Substitutions in a nanobody designed against a ParD family antitoxin

The target is a bacterial ParD family antitoxin from a type II toxin-antitoxin system: MNVSLPEAQEQFVRAQVNAGRYRTASEVVRDGLRMLEEAEHRRLVEKWIYEDLSVEEMALLPEELKHRTRAYFQGLVDEAIEDVRAGRVVDGPSALARMREDLRARPE

The starting nanobody, numbered sequentially rather than by an antibody scheme, is: QVQLQESGGGLVQAGGSLRLSCVASGRISNIILMVWFRQAPGKERKFVAAIFKEATDYAESVKGRFTISRDNAKNTVHLQMNSLKPEDTAVYYCHSINLKTKAQYWGKGTQVTVSS

All structures and binding changes described here are computed predictions, not laboratory measurements.

The first step is F52L/L99Y. Binder F52 rests against target F73 and L76, and binder L99 also touches L76. The change is predicted to hurt binding severely. No reliable pose emerges, so contacts cannot show which substitution is responsible. The starting design remains the current lead.

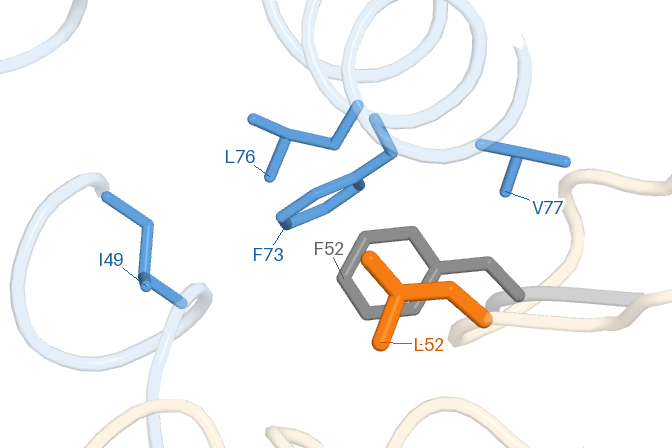
F52L beside target I49, F73, L76 and V77, with the old side chain gray, the new one orange and target residues blue. The close-ups each come from a single predicted structure, whose polar contacts are dashed; a bond that most other predictions lack is treated as absent in the text.

Next comes L99F/K100R, where binder L99 meets target L76 and binder K100 grazes target Y50. The modelled binder ends up binding about as well as before. F99 keeps the L76 contact and R100 settles against Y50, but the larger side chains bring no evident benefit and are not kept.

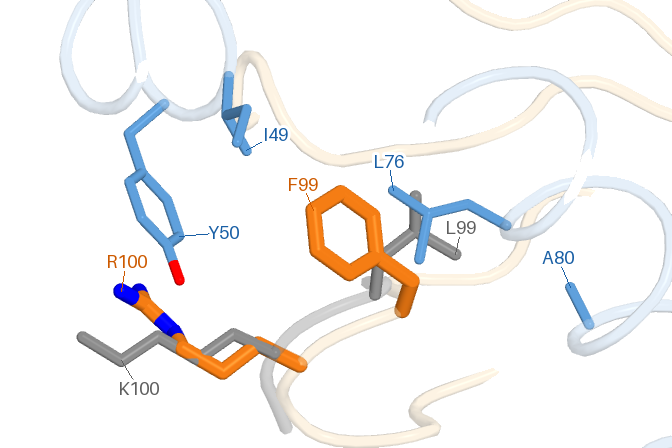
L99F/K100R with target I49, Y50, L76 and A80.

In I32T/K100R/A103D, the old residues are peripheral: I32 has no stable partner, K100 brushes target Y50, and A103 skims target V90 and G92. The binder bearing these substitutions is predicted to underperform the current lead. R100 hydrogen-bonds to Y50, while T32 and D103 find no lasting contact. The pose shifts and binder K102 loses its salt bridge to target D83, so the disturbance may outweigh the new bond.

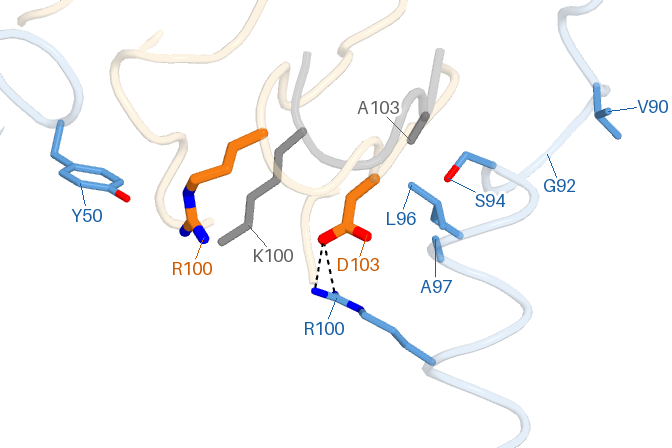
K100R and A103D near target Y50, V90, G92 and L96.

I31M/E54Q alters binder I31, which lies against target Y50, and binder E54, which forms a salt bridge with target R70. All told, the variant is expected to bind much as before, and it is set aside. M31 still touches Y50, and Q54 hydrogen-bonds to target W48, perhaps compensating for the lost charge pair.

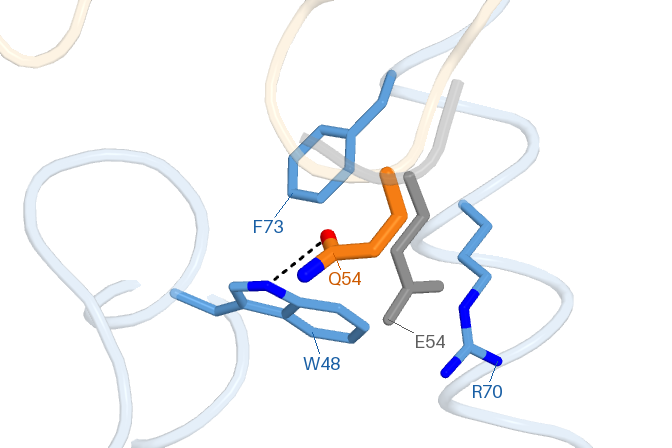
E54Q with target W48, R70 and F73.

In I31V/A103F/Y105M, the outgoing I31 touches target Y50, A103 grazes target V90 and G92, and Y105 covers target G92 and P93. The model suggests that this step leaves affinity lower than before. V31 and M105 keep the same partners, and F103 packs against target V90 and A95, so the contacts do not explain the decline.

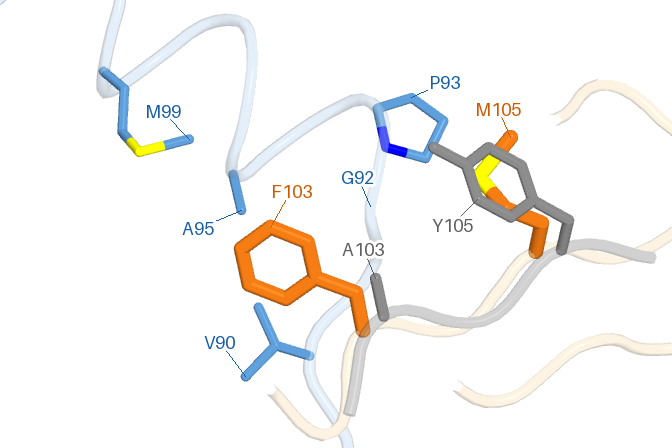
Y105M and A103F with target V90, G92, P93 and A95.

L33M/K102R changes binder L33, in contact with target V77, and binder K102, which has a salt bridge to target D83 and a backbone hydrogen bond to target V90. With this pair, the modelled complex seems more tightly bound. Both new residues preserve those interactions and also reach target A80, suggesting that longer side chains cover this helix more fully. The variant becomes the current lead.

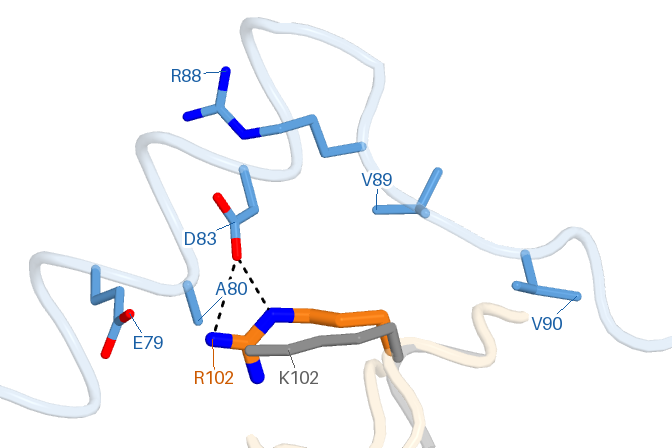
K102R with target A80, D83 and V90.

In T56S/L99F/A103S, binder T56 bonds through its backbone to target Q74, L99 touches target L76, and A103 skims target V90. The change is predicted to hurt binding. S56 keeps its bond, F99 adds target A80, and S103 has no steady partner. A shift in pose separates binder R102 from target D83, which may contribute.

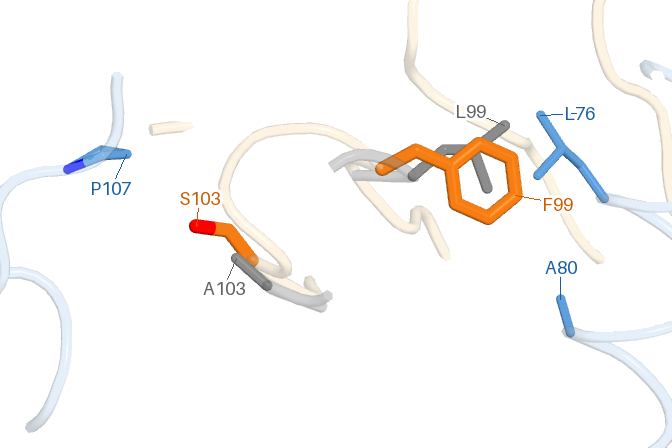
L99F and A103S near target L76, A80 and P107, with the old binder overlaid on the new pose.

D57K/R102T follows. Binder D57 touches target I81 and lies near the like-charged target D78, while binder R102 engages target A80, D83 and V90. The modelled binder ends up binding better. K57 forms a salt bridge with D78 and lies along V77 and I81, whereas T102 trades the arginine's contacts for target P93. Relief of charge repulsion is a plausible cause, although the substitutions are not tested separately. Both are carried forward.

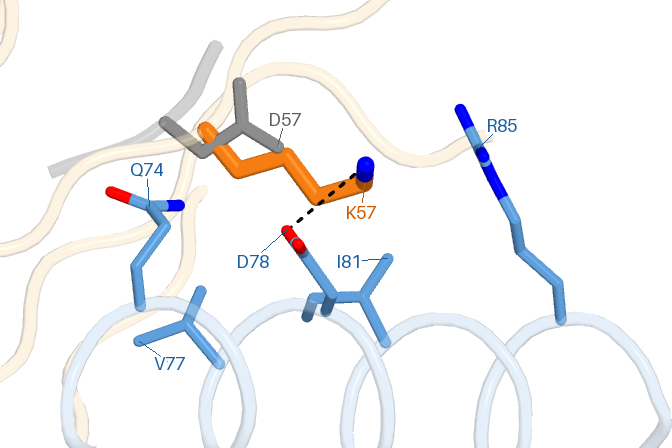
D57K with target V77, D78 and I81.

In I31V/M33L/T102R, binder I31 starts against target I49, Y50 and L96, M33 against target L76, V77 and A80, and T102 against target P93. The resulting binder is predicted to underperform the current lead. R102 recovers the salt bridge to target D83, but V31 retains only Y50 and L33 only V77. The restored charge pair apparently cannot offset the thinner hydrophobic packing.

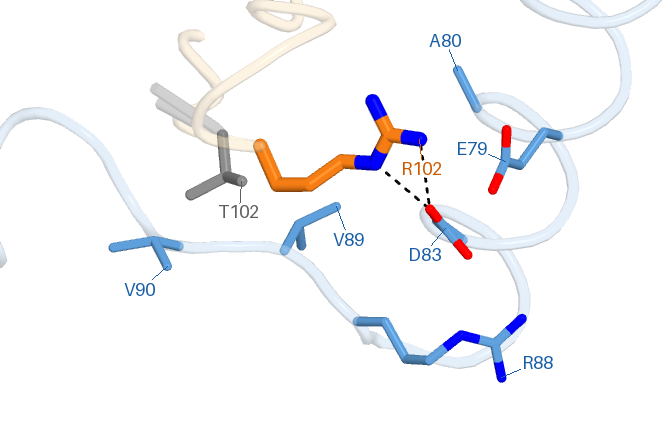
T102R near target A80, D83 and V90, with the old binder overlaid on the new pose.

L99F/K100L replaces binder L99, now on target L76 and G92, and binder K100, which only brushes target Y50, P93 and L96. All told, the variant is expected to bind about as strongly as the current lead. F99 spreads onto target A80, V90 and L96, and L100 meets Y50. Wider contact alone seems insufficient, and the pair is not kept.

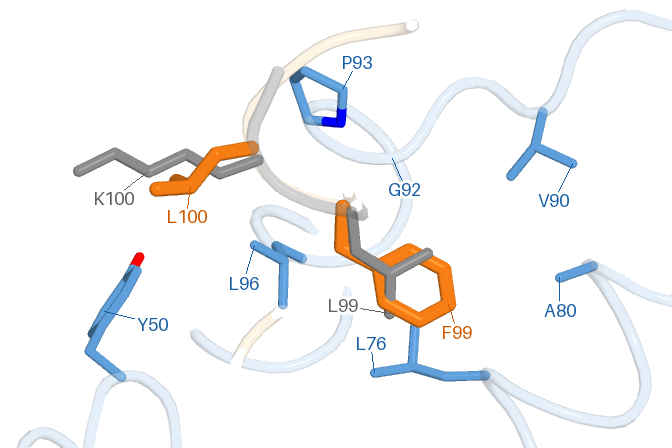
L99F/K100L with target Y50, L76, A80, V90 and L96.

I31V/K57N/K100L revisits binder I31, on target I49, Y50 and L96, binder K57, paired with target D78, and the loosely engaged binder K100. The model suggests that this step leaves affinity higher than before. V31 holds Y50 and L96, N57 hydrogen-bonds to D78 while touching target I81, and L100 packs against L96. A neutral donor seems to suit D78, and leucine may fit the nonpolar patch better than lysine. All three substitutions enter the current lead.

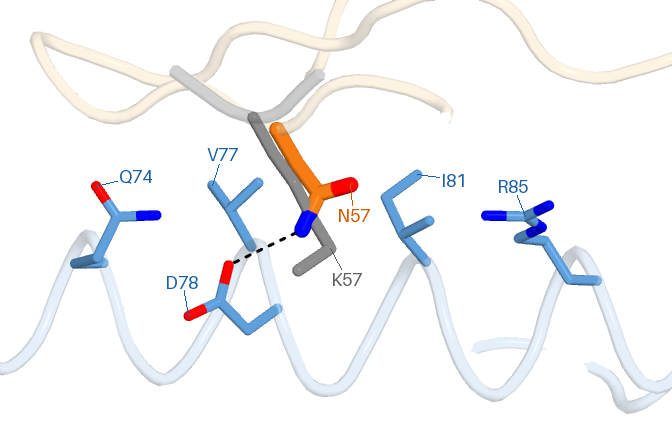
K57N with target Q74, V77, D78 and I81.

In V31T/L99A, binder V31 contacts target Y50 and L96, and binder L99 spans target L76, G92 and L96. With these substitutions, the modelled complex seems far more loosely bound. T31 keeps only Y50, A99 scarcely reaches the target, and binder F52 loses target F73 and L76. Removing nonpolar bulk probably loosens the surrounding hydrophobic cluster.

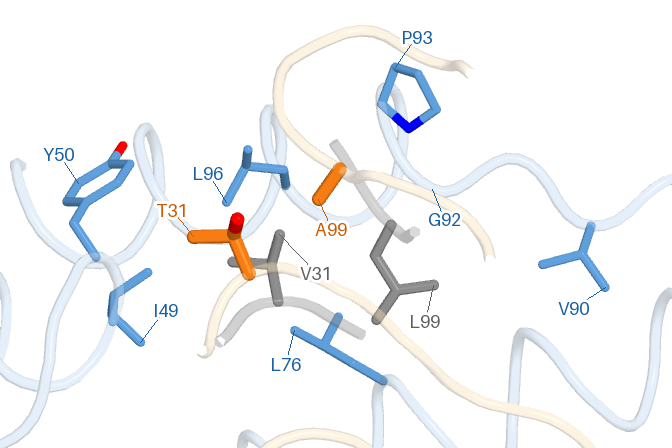
V31T/L99A with target Y50, L76, G92 and L96.

A55I/N57T alters binder A55, which sits against target F73, Q74 and V77, and binder N57, which engages target D78 and I81. The change is predicted to hurt binding. I55 loses V77, and T57 leaves both former partners to hydrogen-bond with Q74. These branched side chains may fit the helix surface less well.

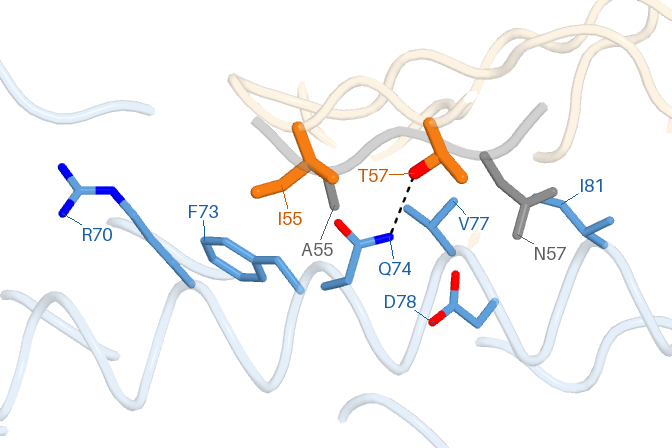
A55I/N57T with target F73, Q74, V77, D78 and I81.

In M33L/N57D, binder M33 lies on target A80 and I81, and binder N57 is bonded to target D78. The modelled binder ends up binding far worse. It adopts a different pose, in which L33 still touches A80 and I81 and D57 pairs with target R85. Returning a negative charge to the neighborhood of D78 plausibly disfavors the earlier arrangement.

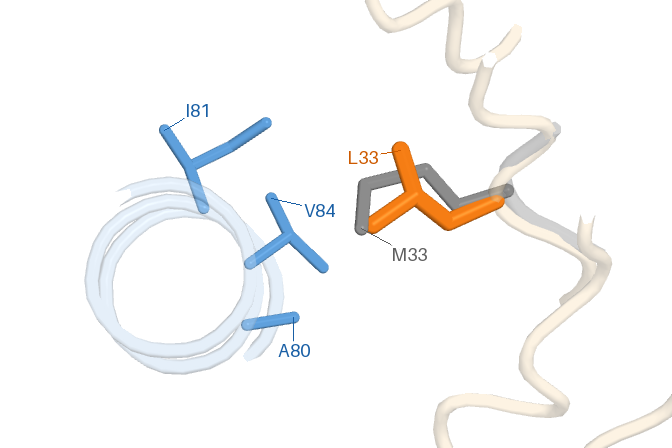
M33L near target A80, I81 and V84, with the old binder overlaid on the new pose.

E54G/L99I changes binder E54, salt-bridged to target R70, and binder L99, on target L76, G92 and L96. The binder bearing this pair is predicted to fall far short of the current lead. I99 keeps the same partners, while G54 has no stable contact. The lost salt bridge and a more flexible loop are likely costs, though isoleucine's shape may also matter.

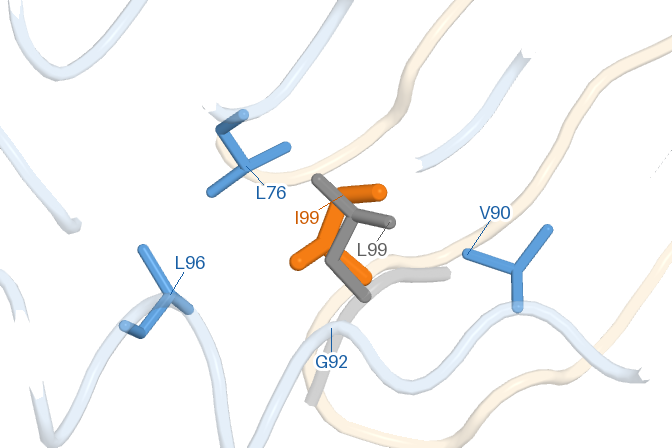
L99I with target L76, V90, G92 and L96.

In V31L/E54S, the original V31 touches target Y50 and L96, and E54 pairs with target R70. All told, the variant is expected to bind more weakly. L31 keeps both partners, but S54 hardly reaches R70, and binder F52 and L99 lose target L96. Serine may be too short to find a replacement bond as glutamine did, and leucine may crowd its neighbors.

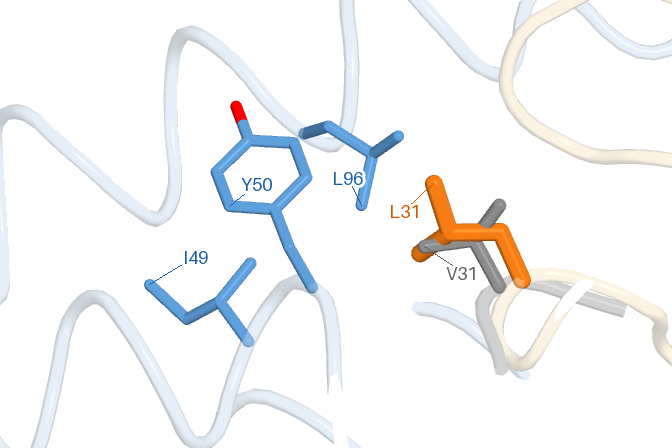
V31L with target I49, Y50 and L96.

V31N/K53S replaces binder V31, on target Y50 and L96, and binder K53, which hydrogen-bonds to the backbone of target W48, I49 and E51 and lies against I49 and F73. The model suggests that this step leaves affinity far lower than before. N31 makes only glancing contact, and S53 retains just F73. Losing both lysine's reach and valine's nonpolar surface probably undermines this end of the interface.

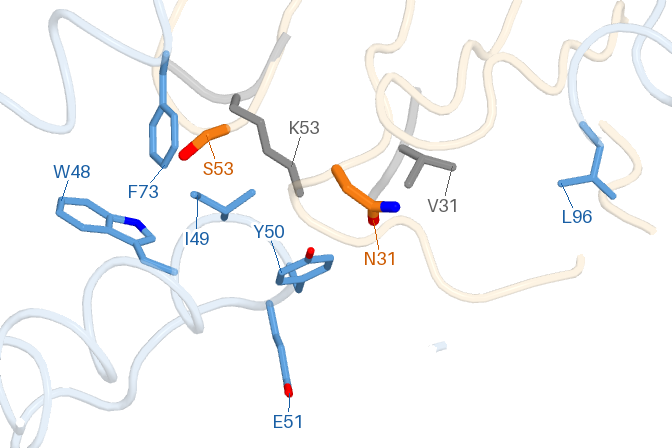
V31N/K53S with target W48, I49, Y50, E51, F73 and L96.

The best design overall carries I31V/L33M/D57N/K100L/K102T and is predicted to bind far better than the starting nanobody: QVQLQESGGGLVQAGGSLRLSCVASGRISNVIMMVWFRQAPGKERKFVAAIFKEATNYAESVKGRFTISRDNAKNTVHLQMNSLKPEDTAVYYCHSINLLTTAQYWGKGTQVTVSS

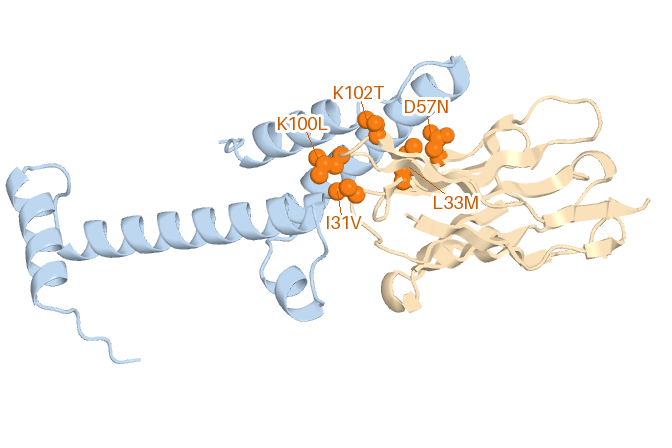
The whole final complex, with the target pale blue, the binder pale orange and the side chains that differ from the start as orange spheres.

The predictions favor a binder that covers the target's hydrophobic helical face, from F73 to V84, and also reaches target L96. Binder F52 and L99 span both regions, M33 and a small A55 lie along the helix, and framework F37 and F47 cover target V84 and I81. Nonpolar binder residues at 31 and 100 complete the patch around L96. Among polar contacts, the predictions favor a long donor at binder 53 for the target backbone, glutamate or glutamine at 54, and asparagine or lysine at 57 facing target D78. The salt bridge from binder 102 appears dispensable.

Because the substitutions come in groups, individual effects remain inferences. The predictions argue against an acid at binder 57, short side chains at 53, 54 or 99, and polar residues at 31, and they suggest caution in replacing F52. Extra bulk at 99 can add contacts without improving predicted affinity.